Substitutions in a minibinder against a Spirochaetota START domain protein

The starting design is a 68-residue minibinder, modelled with its first helix lying against the target and its first strand paired with a target strand. The target is a coenzyme Q-binding protein COQ10 START domain-containing protein from Spirochaetota. All structures and effects on binding described here are computed, and none has been tested by experiment.

Target sequence: MKYLFFILLLPIISCKATYQNNILINTSVENLFAAVSDYEKFPMYVPEFHQEVKIISTNRAGKDVQFYNMFFWGKFKIESTYLVSEFKKNEYIRLENLSQYGITEFKFEKIDANMSKYILINHVKAPSFIRKNLFKSYDKELIALKAYCESNFK

Starting design: PTEEELERAFEILRDWLEEYSRENNTEAGAVLKPDRTVVLYFEDKPGGVELPPEAEEAYQIIQEAEQQ

Along the binder's helix, Glu3, Leu6, Glu7 and Phe10 gather around target Phe129, while Leu13 through Ser21 face target Lys75 and Phe76. Binder strand residues Ala30 and Leu32 form backbone hydrogen bonds with target Lys75, Lys77 and Glu79. Every substitution is made in the binder, and each variant is compared with the reference, the best design up to that point.

1. What does Arg14Leu do in the first helix, where arginine lies against target Lys75 and Phe76? Prediction: The modelled interaction gets much weaker. Leucine keeps those neighbours and adds target Phe5, but the binder shifts, and its Ala28 loses a backbone hydrogen bond to target Lys75. Arginine's long chain and polar tip may suit this spot better than a compact hydrophobic group.

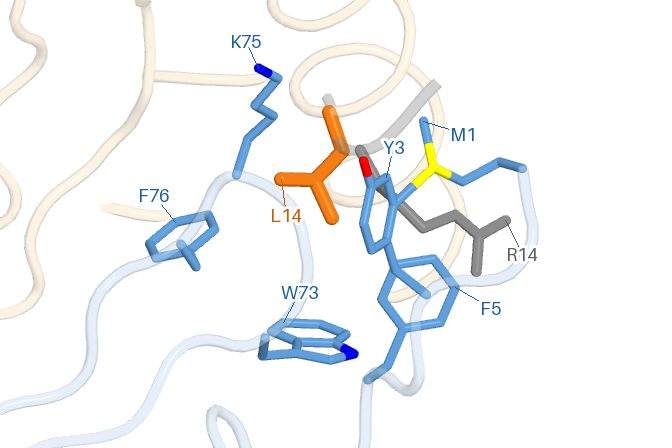
Arg14Leu near target Phe5, Lys75 and Phe76, with the old side chain in gray, the new one in orange and target residues in blue. Here and below, any dashes link polar atoms that lie close in one sampled model; some don't hold up in repeat predictions, and the text doesn't count them.

2. How does Pro34Ala fare in the loop after the first strand, where proline rests on target Glu79? Prediction: The substitution is computed to be favorable, and this variant becomes the reference. Ala34 makes a backbone hydrogen bond to target Glu79. Replacing proline frees a backbone NH and loosens the chain, which may help the end of the strand settle.

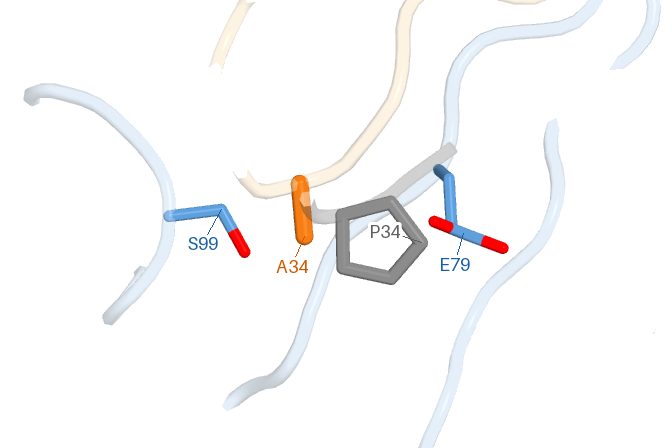
Pro34Ala with target Glu79 and Ser99.

3. What follows from Phe10Glu, at a helix position that contacts target Trp73, Phe76, Phe129 and Ile130? Prediction: Binding is predicted to be severely impaired, and no reliable bound arrangement emerges. The likely cause is that a charged carboxylate cannot replace an aromatic ring among these nonpolar side chains.

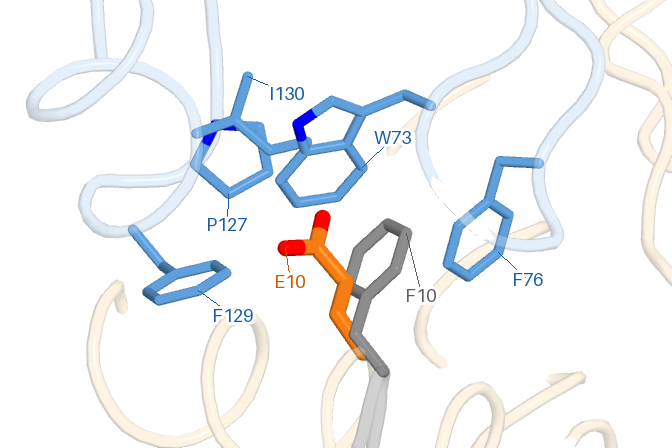
Phe10Glu with target Trp73, Phe76, Phe129 and Ile130.

4. What is the effect of Leu32Ser, where leucine touches target Ile78 and its backbone pairs with target Lys77 and Glu79? Prediction: The modelled interaction weakens. Serine keeps the pairing and still meets Ile78, but binder Lys33 loses its salt bridge to target Glu79, and binder Tyr41 its hydrogen bond to target Lys77. A small polar group probably covers the isoleucine less well.

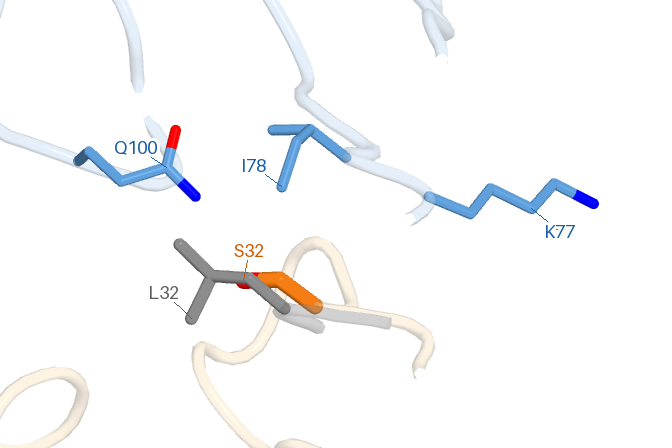
Leu32Ser with target Lys77, Ile78 and Gln100.

5. How do Glu18Lys and Tyr41Phe act together? Glu18, in the helix, lies against target Lys75, and Tyr41, in the second strand, hydrogen bonds to target Lys77. Prediction: The pair is computed to be highly unfavorable. Lys18 only grazes Lys75, and Phe41 has no lasting contact with the target. Charge repulsion and the missing hydroxyl are both plausible causes, but this variant cannot separate them.

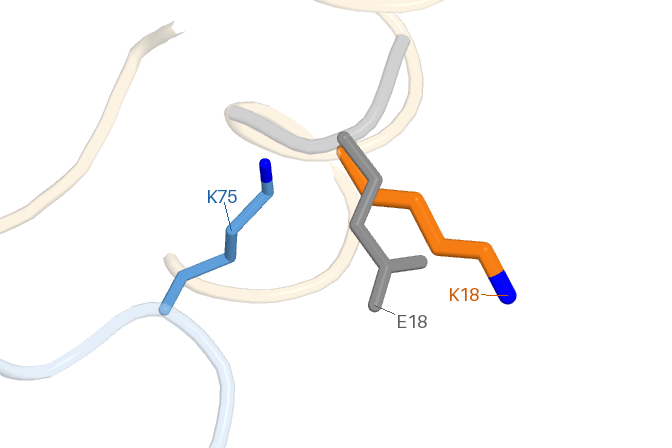
Glu18Lys with target Lys75.

6. What comes of Pro1Met with Ser21Ala? Pro1, at the chain's start, brushes target Pro11, while Ser21, in the helix, hydrogen bonds to target Lys75. Prediction: Together they are predicted to improve binding, and both enter the reference. Met1 lightly touches target Pro11 and Ile13, and Ala21 only skims Lys75. Binder Ala34 trades its hydrogen bond to target Glu79 for one to Ser99, and the binder's Lys33 salt bridge is lost. These contacts do not clearly explain the gain, and neither substitution can be credited alone.

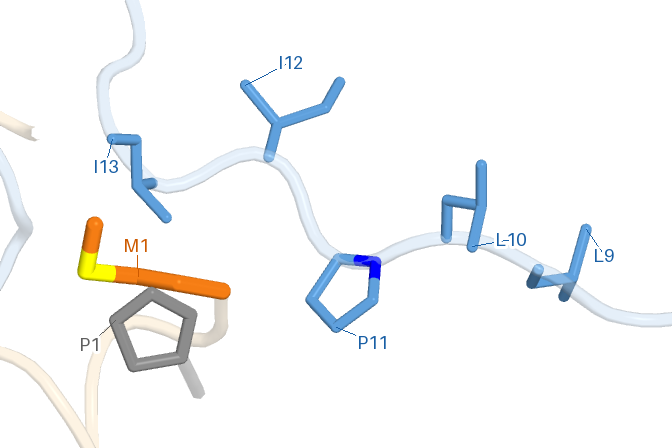
Pro1Met with target Leu10, Pro11, Ile12 and Ile13.

7. What happens with Glu7Thr, where the helix's glutamate leans on target Phe129? Prediction: The substitution is predicted to be damaging. Threonine still reaches Phe129, but binder Leu6 no longer does, and binder Glu3 leaves target Ile13. A shorter, beta-branched residue is less suited to a helix and may disturb how this end sits.

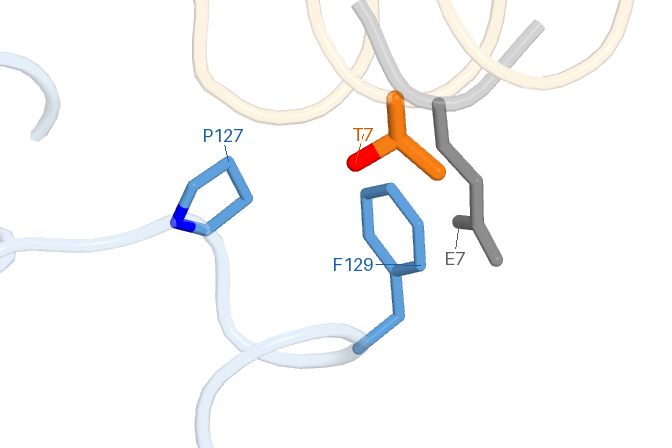
Glu7Thr with target Pro127 and Phe129.

8. What do Glu3Tyr and Phe10Trp do to the helix's fit? Glu3 contacts target Ile13 and Pro127 and hydrogen bonds to target Ser128, while Phe10 sits among target Trp73, Phe76 and Phe129. Prediction: The modelled interaction becomes far weaker, and the binder cannot be placed with confidence. Loss of the carboxylate, crowding by the larger rings, or both could be responsible.

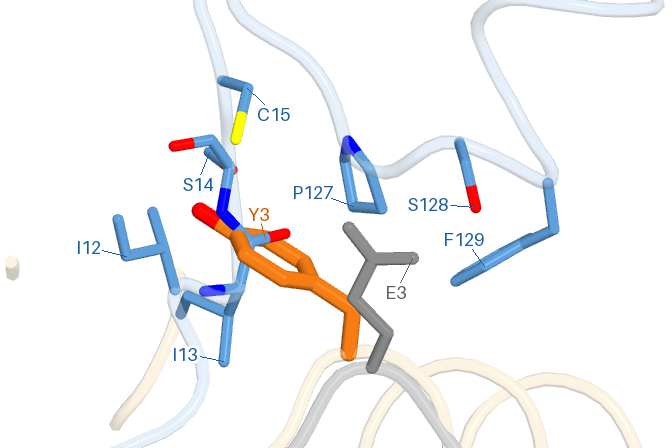
Glu3Tyr laid onto the reference pose, with target Ile13, Pro127, Ser128 and Phe129.

9. And what of Phe10Trp paired with Glu7Phe, when both original residues contact target Phe129 and Phe10 also meets target Trp73 and Phe76? Prediction: This combination is computed to be strongly unfavorable. Phe7 meets target Phe6, and Trp10 meets target Phe5 and Phe76. Both positions lose Phe129, as does binder Leu6. The extra bulk may keep the helix from its usual seat, though neither substitution is tested alone.

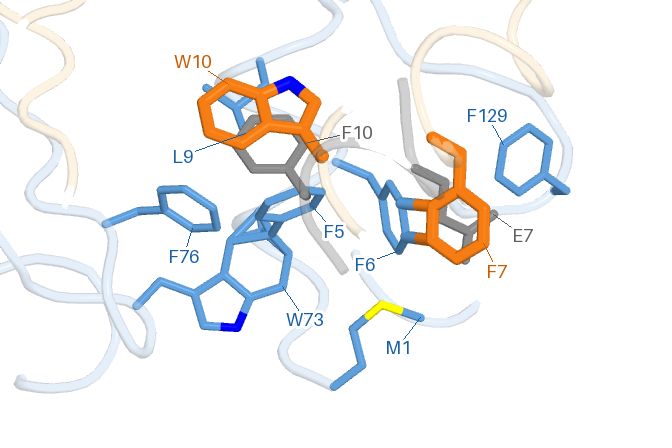
Phe10Trp and Glu7Phe with target Phe5, Phe6, Trp73, Phe76 and Phe129.

10. How does Gly29Tyr play out in the first strand, where glycine makes only slight contact with target Lys75? Prediction: Tyrosine is predicted to be advantageous and is carried into the reference. It lies against target Phe72, Lys75 and Lys77, and binder Ala28 regains its backbone hydrogen bond to Lys75. The ring probably covers the phenylalanine and the lysines' hydrocarbon stems, and tyrosine also favors a strand more than glycine does.

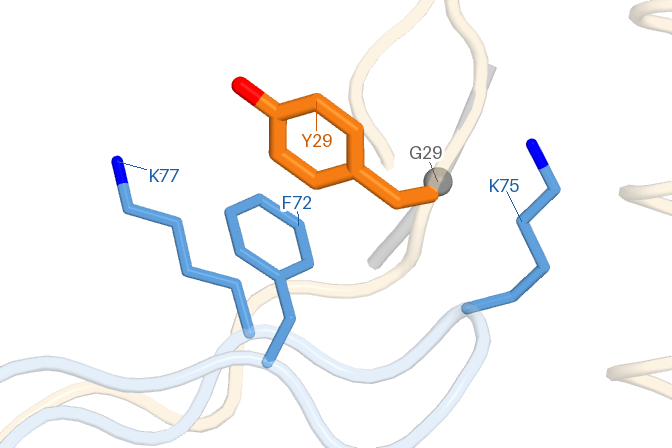
Gly29Tyr with target Phe72, Lys75 and Lys77.

11. What results from Arg14Ile with Val31Asn? Arg14 lies along target Lys75 and Phe76, and Val31, in the strand, touches target Lys77 and Glu79. Prediction: The pair is expected to impair binding substantially. Ile14 keeps arginine's partners, and Asn31 hydrogen bonds to Glu79, but binder Leu32 loses target Phe76 and binder Ala34 loses target Ser80. The outcome echoes Arg14Leu, although asparagine's weak preference for strands could also contribute.

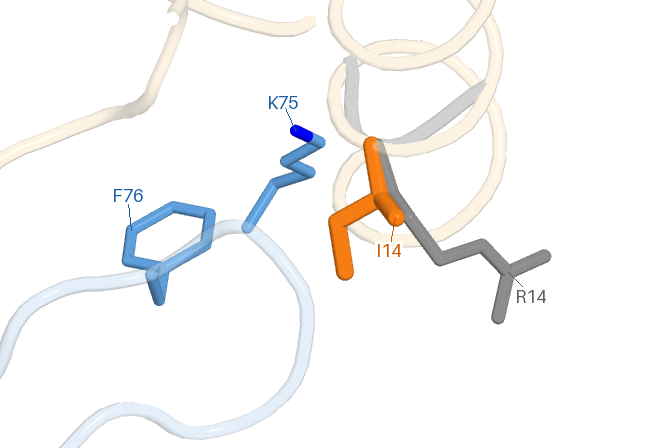
Arg14Ile with target Lys75 and Phe76.

12. What does Tyr29Pro do where tyrosine covers target Phe72, Lys75 and Lys77? Prediction: The change is computed to be very damaging, leaving no dependable model of the complex. Proline removes the aromatic ring and the backbone NH, and probably distorts the strand just beside its pairing with the target.

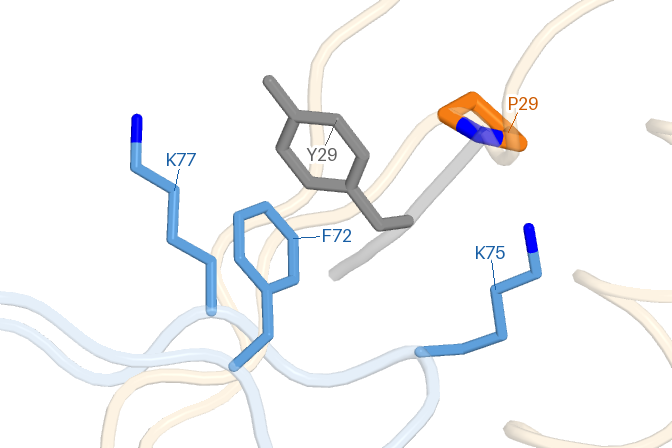
Tyr29Pro laid onto the reference pose, with target Phe72, Lys75 and Lys77.

13. How does the helix respond to Glu7Asp with Leu17Tyr, where Glu7 contacts target Phe129 and Leu17 contacts target Lys75? Prediction: The modelled interaction weakens sharply. Tyr17 still touches Lys75, but Asp7 makes no consistent contact, the binder moves, and its Phe10 loses target Phe129. As with threonine, a shorter residue at position 7 may seat the helix poorly, but the bulk of Tyr17 could matter too.

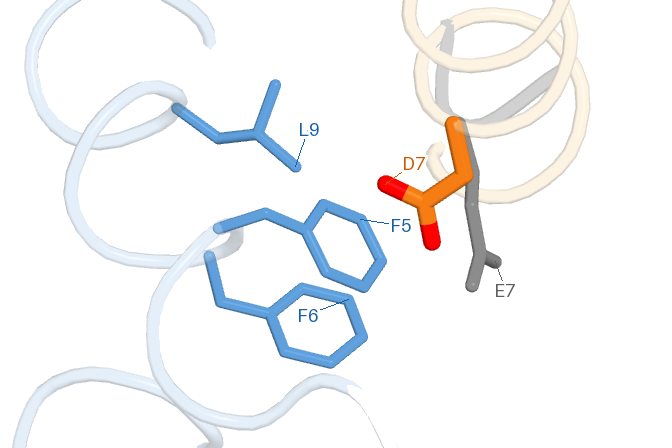
Glu7Asp with the old binder laid onto the new pose, near target Phe5, Phe6 and Leu9.

14. What is the outcome of Tyr29Glu with Leu32Phe? Tyr29 spans target Phe72, Lys75 and Lys77, and Leu32 touches target Phe76 and Ile78. Prediction: The variant is predicted to impair binding. Glu29 forms a salt bridge with Lys77 but gives up Phe72 and Lys75, while Phe32 keeps leucine's partners and backbone pairing. The charge pair may be a poor exchange for broad ring contact, though a snug fit at position 32 might also be upset.

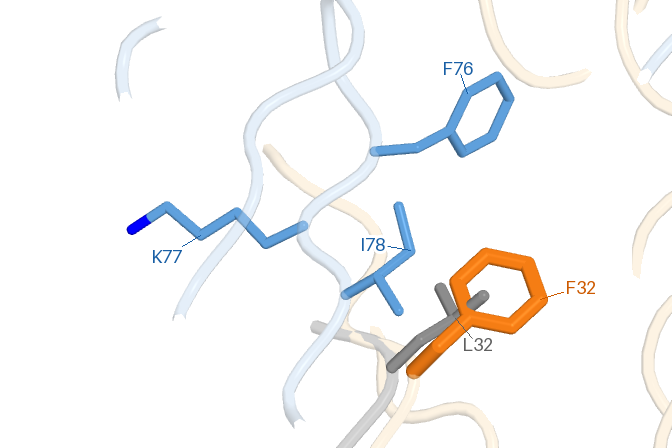
Leu32Phe with target Phe76, Lys77 and Ile78.

15. What happens with Lys33Leu, at a strand position that only brushes target Glu79? Prediction: Leucine is computed to be markedly unfavorable. It touches Glu79 just as lightly, so the contacts do not account for the result. Losing a positive charge near that glutamate is one possibility.

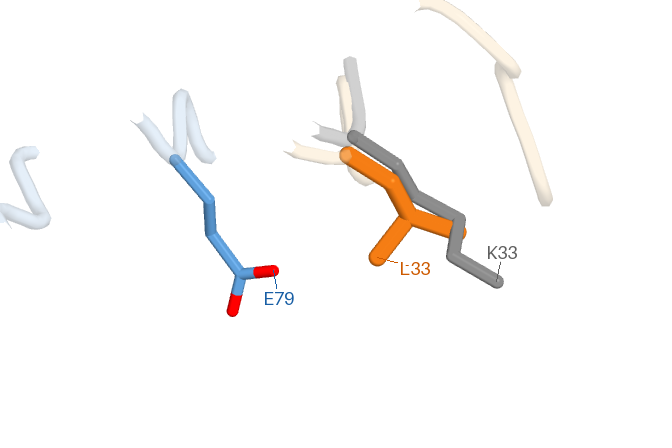
Lys33Leu with target Glu79.

16. How do Phe10His and Ala28Val fare together? Phe10 contacts target Trp73, Phe76 and Phe129, and the backbone of Ala28 hydrogen bonds to target Lys75. Prediction: The modelled interaction gets considerably weaker. His10 keeps Trp73 and Phe76 but loses Phe129, Val28 lacks the hydrogen bond, and binder Tyr29 comes away from target Lys77. Either the smaller, more polar ring or the branched residue at the strand's start could be the cause.

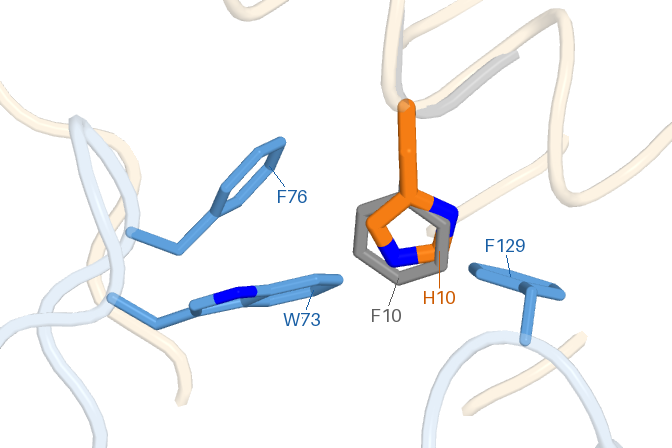
Phe10His with target Trp73, Phe76 and Phe129.

The best design overall is variant 10, which carries Pro1Met, Ser21Ala, Gly29Tyr and Pro34Ala. It is predicted to bind much better than the starting design, and its interface is modelled with confidence.

Final design: MTEEELERAFEILRDWLEEYARENNTEAYAVLKADRTVVLYFEDKPGGVELPPEAEEAYQIIQEAEQQ

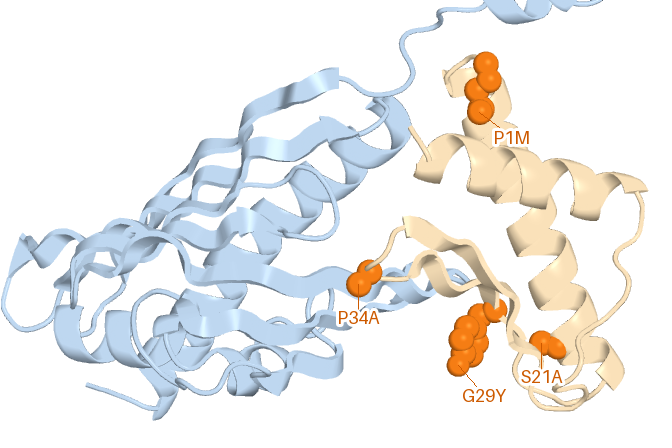
The whole final complex, with the target in pale blue, the binder in pale orange and the side chains that differ from the start as orange spheres.

Against this target, the predictions favor a helix anchored by binder Phe10 among target Trp73, Phe76 and Phe129, next to a strand whose positions 30 and 32 pair with the target backbone at Lys75, Lys77 and Glu79. On the helix, they favor keeping glutamate at position 7 beside target Phe129 and arginine at 14 along target Lys75 and Phe76. Binder Glu3, at target Ser128, and Leu17 and Glu18, at target Lys75, also seem worth keeping, though they are changed only in pairs. Along the strand and its following loop, the predictions favor tyrosine at 29 over target Phe72 and the flanking lysines, leucine at 32 against target Ile78, lysine at 33, and alanine in place of proline at 34. Met1 and Ala21 are supported only together.

The predictions argue against charge at binder position 10, shorter side chains at 7, branched hydrophobic residues at 14, proline at 29, serine at 32 and leucine at 33. Larger rings near target Phe129 and histidine at 10 also fare poorly in the combinations tried.